Substitutions in a nanobody against a thioredoxin domain-containing protein

The target is a thioredoxin domain-containing protein from the Parcubacteria group, or possibly one domain of it: MKLLKFGAVWCKECLVMKPMWAEIEEEIPELASEYYEADDNPEILKKYSVSDVPAFIFLDKEGTEILRLQGLQSKEELVKIVKENLDK

The starting nanobody is: EVQLVESGGGLVQAGGSLRLSCAASGFSISIYNAYWYRQAPGKEREWVAAINVDGKTSYADSVKGRFTISRDNSKNTVYLQMNSLKPEDTAVYYCNVARVTVTGEYYEYWGQGTQVTVSS

Predicted structure:
């Protein structure tokens, strides 16, 4: 499983989510993730049909989308989702 | 005592320029991301520009190429240089700063706003 995180300099919800993901990634070091700055990556936003940030896209080992989330999320819910999908 | 105070607003002809300043007191602006928002009469407040602690900037499409956000940490101040002003830029402009601590605590301050009026 690979996590794609989308954010932007102007995005205040992204500001809230960054330390939350940092805590989760410290607690689950096997989680592979990538961060994309929206203003620098228009082609990647188009590829994944990302229209708003923050956005979090979960991909399986083959790169197929398992699920996606948008906006503010709770740490508890994110940890649950990561653990349920980590081996995919 | 924590304050953000905007200045530099006023009346200007279309095509003209203004420079807004946002002076912080009671805290250091250097550890905050900074933003400009604006609100025209009868409209919702909209984001205009942002600058993060590392100096990376972003702009709304409607102002890109005309407005420049900058910061001077030694003067504890954020700026918005507004060039090629249009009547559609008429609004109250708000300075805003925000940060998140390493423990996840969110801090945010707003100024009271400065009026910008662009006449044709």
């Amino acid at each position: 499983m690979k996590l794609l995180k989308f954010g932007a300099v102007w995005c205040k919800e992204c500001l809230v989510m960054k330390p939350m993901w940092a805590e989760i990634e410290e607690e689950i070091p096997e989680l592979a993730s990538e961060y994309y700055e929206a203003d620098d990556n228009p082609e990647i936003l188009k590829k994944y049909s990302v229209s708003d940030v923050p956005a979090f896209i979960f991909l399986d080992k083959e790169g197929t989308e398992i699920l996606r989330l948008q906006g503010l999320q709770s740490k508890e819910e994110l940890v649950k989702i990561v653990k349920e999908n980590l081996d995919k | 005592e924590v304050q953000l105070v905007e200045s530099g607003g006023g009346l200007v002809q279309a095509g003209g320029s203004l420079r807004l300043s946002c002076a912080a007191s009671g805290f250091s602006i250097s550890i905050y991301n900074a933003y400009w928002y604006r609100q025209a009469p009868g409209k919702e407040r909209e984001w205009v520009a942002a600058i993060n602690v590392d100096g990376k900037t972003s702009y709304a499409d409607s102002v890109k190429g005309r407005f420049t956000i900058s910061r001077d940490n030694s003067k504890n101040t954020v700026y918005l240089q507004m060039n090629s002003l249009k009547p559609e830029d008429t609004a109250v402009y708000y300075c805003n700063v925000a940060r998140v601590t390493v423990t996840g605590e969110y801090y945010e301050y707003w100024g009271q706003g400065t009026q910008v009026t662009v006449s044709s």

The site on the target combines a loop bearing Val9 and Trp10, a helical stretch presenting Lys12, Leu15, Val16, Pro19 and Glu23, and an acidic patch of Glu37, Asp39 and Asp40. Numbering is sequential along each chain and follows no antibody scheme. All structures and outcomes here are computed predictions, and none comes from an experiment.

Each design is made from the running best and compared with it, beginning with the starting nanobody. Substitutions are always in the binder.

Gly104 to Asp, in CDR3, is predicted to impair binding. The glycine only grazes target Pro19, whereas aspartate brings a negative charge close to target Glu23. Repulsion between the carboxylates is the likely cause, and glycine stays.

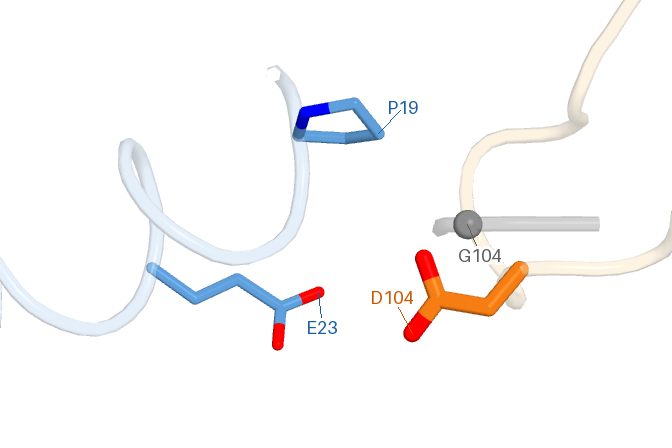
Gly104 to Asp, with the old residue in gray, the new side chain in orange, and target Pro19 and Glu23 in blue. Throughout, dashed lines are the polar contacts of just the one model drawn; only those that persist from model to model count as bonds in the text.

Changing Tyr106 to Asn in CDR3 is predicted to impair binding severely. The tyrosine makes only glancing contact with target Lys12 and Val16, yet the variant cannot be placed reliably on the target. Such light contacts do not explain so large a loss.

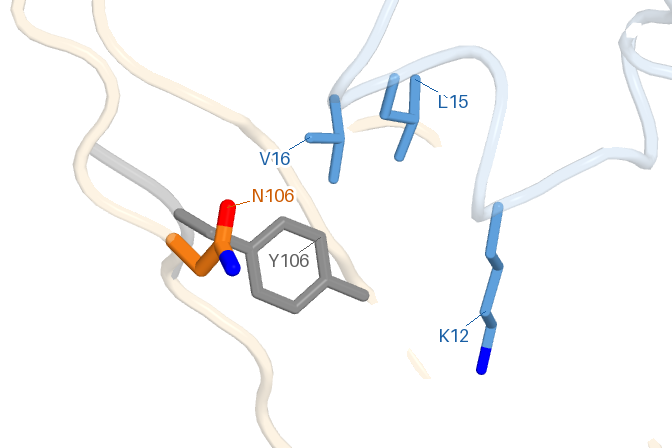
Tyr106 to Asn, with target Lys12, Leu15 and Val16.

In CDR2, Ser58 to Gly is predicted to impair binding. Serine rests against target Val9 and hydrogen-bonds to target Asp39. Glycine has no hydroxyl to offer and scarcely reaches Val9, and binder Lys56 loses its own packing there. These losses probably account for the result.

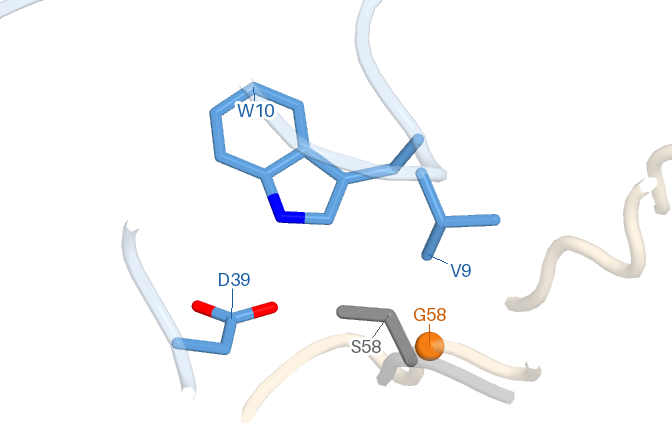
Ser58 to Gly, with target Val9, Trp10 and Asp39.

Val102 to Pro, in CDR3, is predicted to improve binding and enters the running best. Valine has no persistent target contact, while proline just brushes target Pro19 and Glu23. Because proline restricts the backbone, the gain may come from holding the loop in a suitable shape.

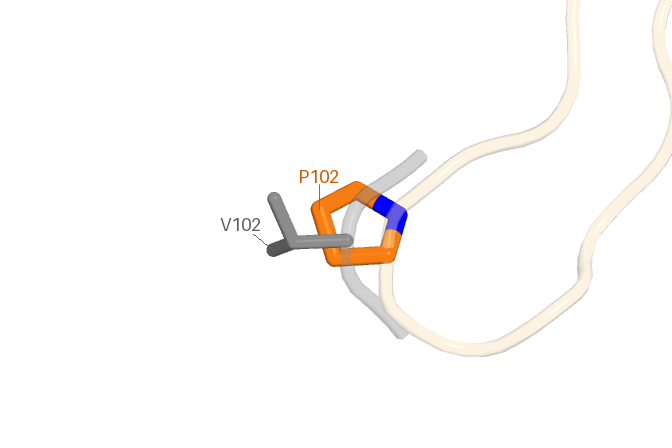
Val102 to Pro, with no target residue near enough to be drawn.

The next design combines Ile31 to Val and Asn33 to Tyr in CDR1 with Val100 to Ser in CDR3, and it is predicted to improve binding. Position 31 has no lasting target contact in either form. Tyr33 lies against target Leu15, which asparagine only skimmed, while Ser100 keeps valine's contact with target Val16 but gives up Leu15 and Pro19.

Elsewhere, binder Pro102 settles onto target Pro19 and Glu23, and binder Ala98 onto target Lys12, while binder Tyr37 and Ser58 stop packing against target Lys12 and Val9, respectively. An aromatic ring covering a leucine is a plausible benefit, but the credit cannot be divided. All three substitutions are carried forward.

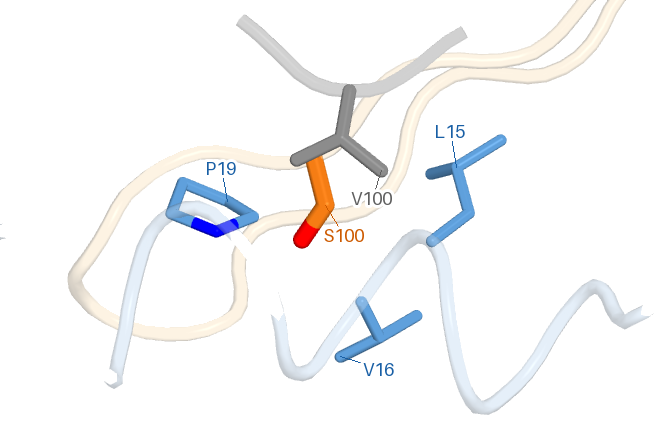
Val100 to Ser, with target Leu15, Val16 and Pro19.

Tyr33 to Ile is predicted to impair binding sharply. With the CDR1 ring that covered target Leu15 gone, no dependable bound arrangement emerges. Isoleucine is also hydrophobic, which suggests that the reach or flat shape of tyrosine matters here.

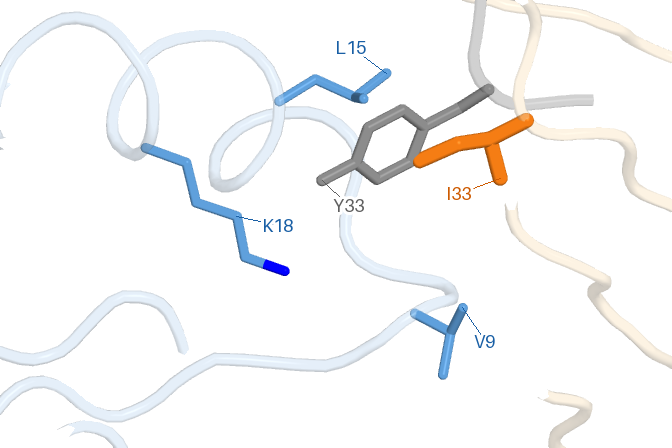
Tyr33 to Ile, with target Val9, Leu15 and Lys18.

Also in CDR1, Tyr35 to Lys is predicted to impair binding greatly. The tyrosine nestles against target Trp10, Lys12 and Leu15. The variant's position is too uncertain to read contacts from, but trading a broad ring for a positive charge near target Lys12 would be expected to cost packing and add repulsion.

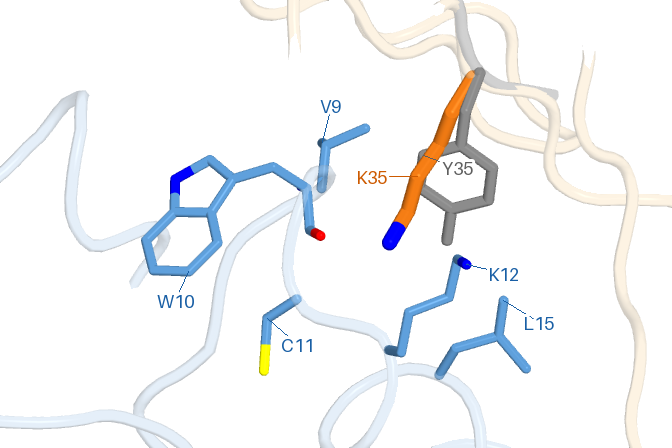
Tyr35 to Lys, overlaid on the earlier design's pose, with target Val9, Trp10, Cys11, Lys12 and Leu15.

For Ser58 to Phe, the prediction is much weaker binding. The hydrogen bond to target Asp39 gives way to packing against target Val9. Binder Trp47 also gains contact with Val9, and binder Ser100 bonds to the backbone of target Leu15. However, binder Tyr35 and Ala50 lose their packing against target Trp10, as does binder Lys56 against Val9. The bulky ring seems to disturb more than it adds.

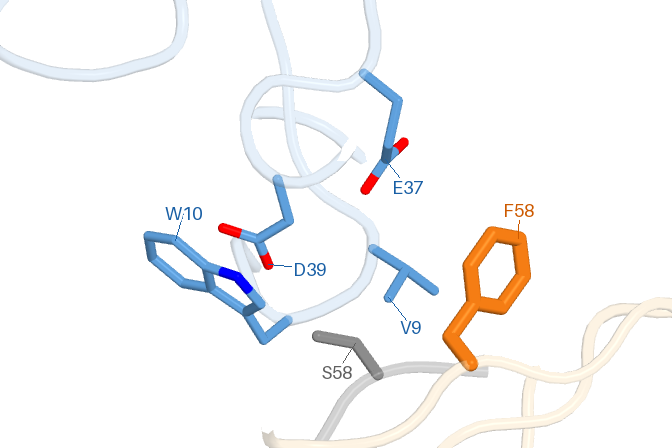
Ser58 to Phe, with target Val9, Trp10, Glu37 and Asp39.

Arg99 to Tyr, in CDR3, is predicted to improve binding and joins the running best. Both side chains merely graze target Leu15, and binder Ala98 loses its packing against target Lys12, so the contacts do not explain the gain.

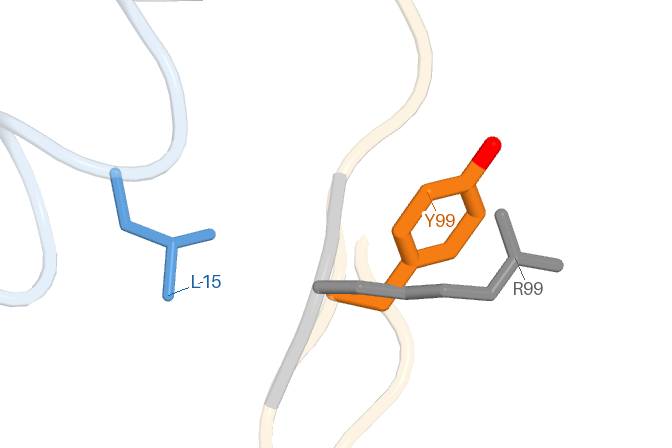
Arg99 to Tyr, with target Leu15.

Tyr106 to Pro is predicted to impair binding heavily. In the running best, this tyrosine now lies against target Val16, and the proline variant yields no trustworthy complex. As asparagine also fares badly here, loss of the ring is the simplest shared explanation, though proline may strain the backbone as well.

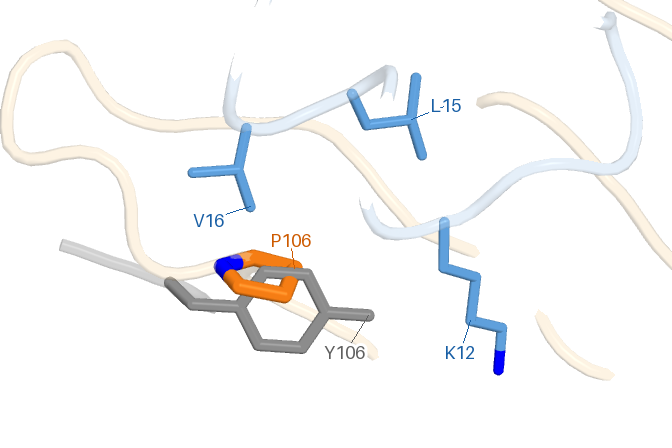
Tyr106 to Pro, with target Lys12, Leu15 and Val16.

Reverting Pro102 to Val is predicted to impair binding, so proline stays. Both residues sit against target Pro19 and Glu23. With the same partners either way, the result fits the idea that proline helps through the shape or stiffness of CDR3.

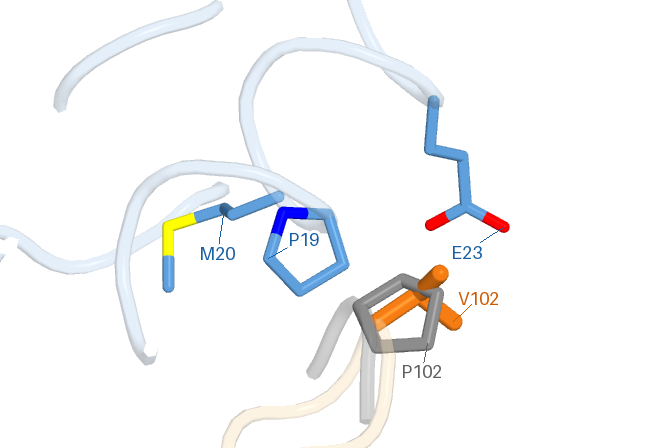
Pro102 to Val, with target Pro19, Met20 and Glu23.

With Ser58 to Leu, predicted binding is severely impaired. Leucine cannot supply serine's hydrogen bond to target Asp39, and the design has no well-defined placement. Glycine, phenylalanine and leucine all remove the hydroxyl, and the two large residues cost more, suggesting that both the bond and a small size matter.

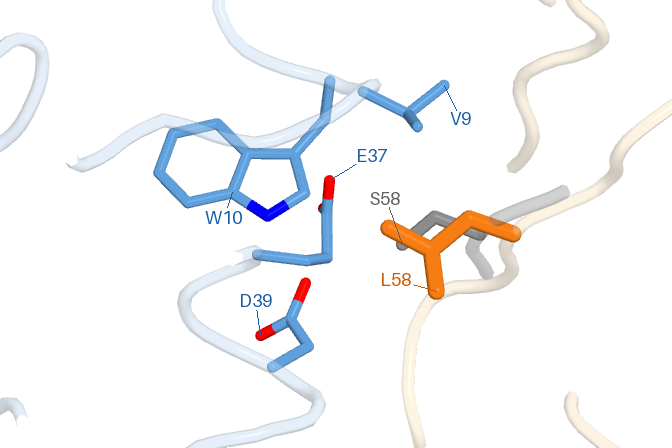
Ser58 to Leu, with target Val9, Trp10, Glu37 and Asp39.

Asn96 to Gln, at the base of CDR3, is predicted to impair binding. The longer amide still hydrogen-bonds to target Lys12, and binder Tyr35 and Tyr106 gain contact with target Leu15, but the salt bridge from binder Glu108 to Lys12 disappears. One extra methylene may be enough to upset the polar groups around that lysine.

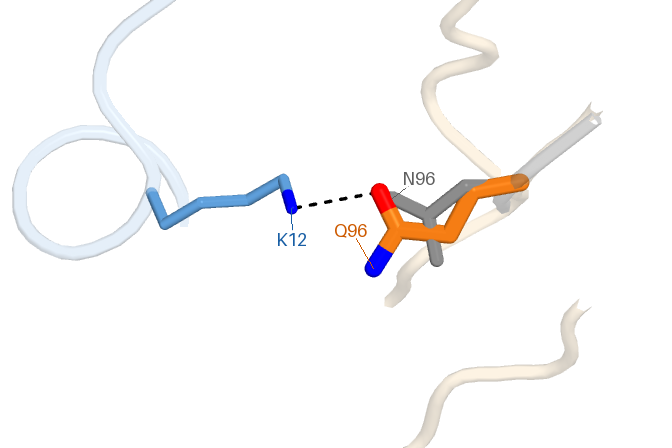
Asn96 to Gln, with target Lys12.

Ser100 to Ala leaves predicted binding essentially unchanged, and the running best keeps serine. Alanine retains the contact with target Val16 and adds one with Leu15. The hydroxyl appears dispensable at this position, and the added contact brings no evident net benefit.

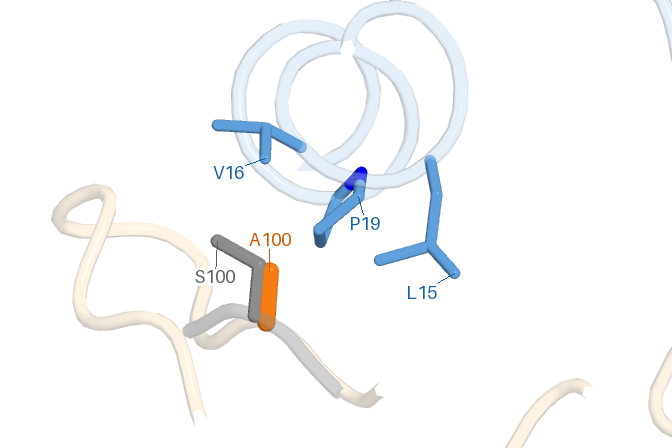
Ser100 to Ala, with target Leu15, Val16 and Pro19.

Nearby in CDR3, Ala98 to Gln is predicted to impair binding drastically. Alanine only just reaches target Leu15, and the glutamine variant finds no convincing fit. There may be too little room for a longer, polar side chain.

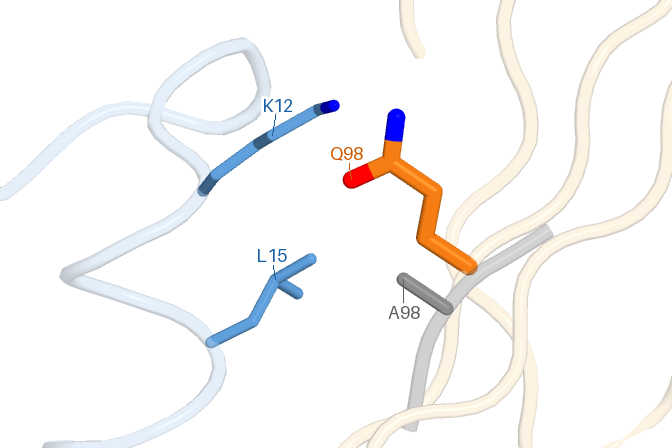
Ala98 to Gln, with target Lys12 and Leu15.

Changing Ile51 to Phe in CDR2 is predicted to impair binding strongly. Isoleucine lightly touches target Val9, while phenylalanine keeps no stable target contact. Binder Tyr35 gains a hydrogen bond to the Val9 backbone and contact with target Leu15, but binder Tyr37 loses its bond to target Lys12, and binder Ala50 its packing against target Trp10. The ring probably acts indirectly, by shifting its neighbours.

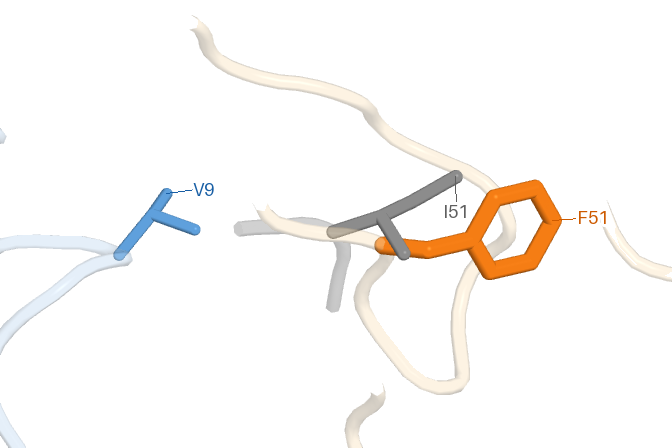
Ile51 to Phe, with target Val9.

Together, Tyr33 to Lys, Ser100 to Gly and Tyr106 to Arg are predicted to impair binding greatly. The original residues cover target Leu15 and Val16, and the variant cannot be positioned with confidence. Two positive charges and a flexible glycine seem poorly suited to that nonpolar patch, although no single substitution can be blamed.

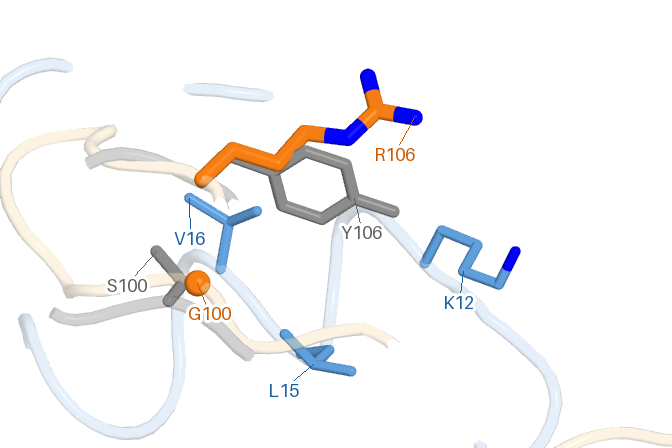
Tyr106 to Arg and Ser100 to Gly, overlaid on the earlier design's pose, with target Lys12, Leu15 and Val16.

The best design overall carries Ile31 to Val, Asn33 to Tyr, Arg99 to Tyr, Val100 to Ser and Val102 to Pro. It is predicted to bind far better than the starting nanobody, and its interface is modelled with confidence.

Its sequence is: EVQLVESGGGLVQAGGSLRLSCAASGFSISVYYAYWYRQAPGKEREWVAAINVDGKTSYADSVKGRFTISRDNSKNTVYLQMNSLKPEDTAVYYCNVAYSTPTGEYYEYWGQGTQVTVSS

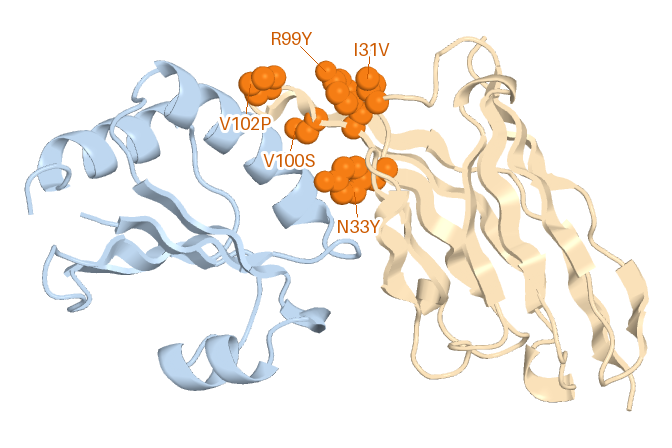
The whole final complex, with the target in pale blue, the binder in pale orange and the side chains that differ from the start as orange spheres.

The predictions favor a binder that surrounds target Lys12 with well-spaced polar partners: hydrogen bonds from Tyr37 and Asn96, and a salt bridge from Glu108. Beside them, binder Tyr35, Trp47 and Ala50 cover target Trp10. At the acidic patch, binder Lys56 pairs with target Asp40, and position 58 does best with a small hydrogen-bond donor, serine, facing target Asp39.

Along the helix, the predictions favor tyrosines at binder positions 33 and 106 over target Leu15 and Val16, and proline at 102 against target Pro19 and Glu23. Serine and alanine serve about equally at binder position 100, and tyrosine is preferred to arginine at 99 for reasons the contacts leave open. The changes to avoid in the binder are added bulk at 51, 58 or 98, a longer amide at 96, a negative charge at 104, and loss of the aromatic rings at 33, 35 or 106.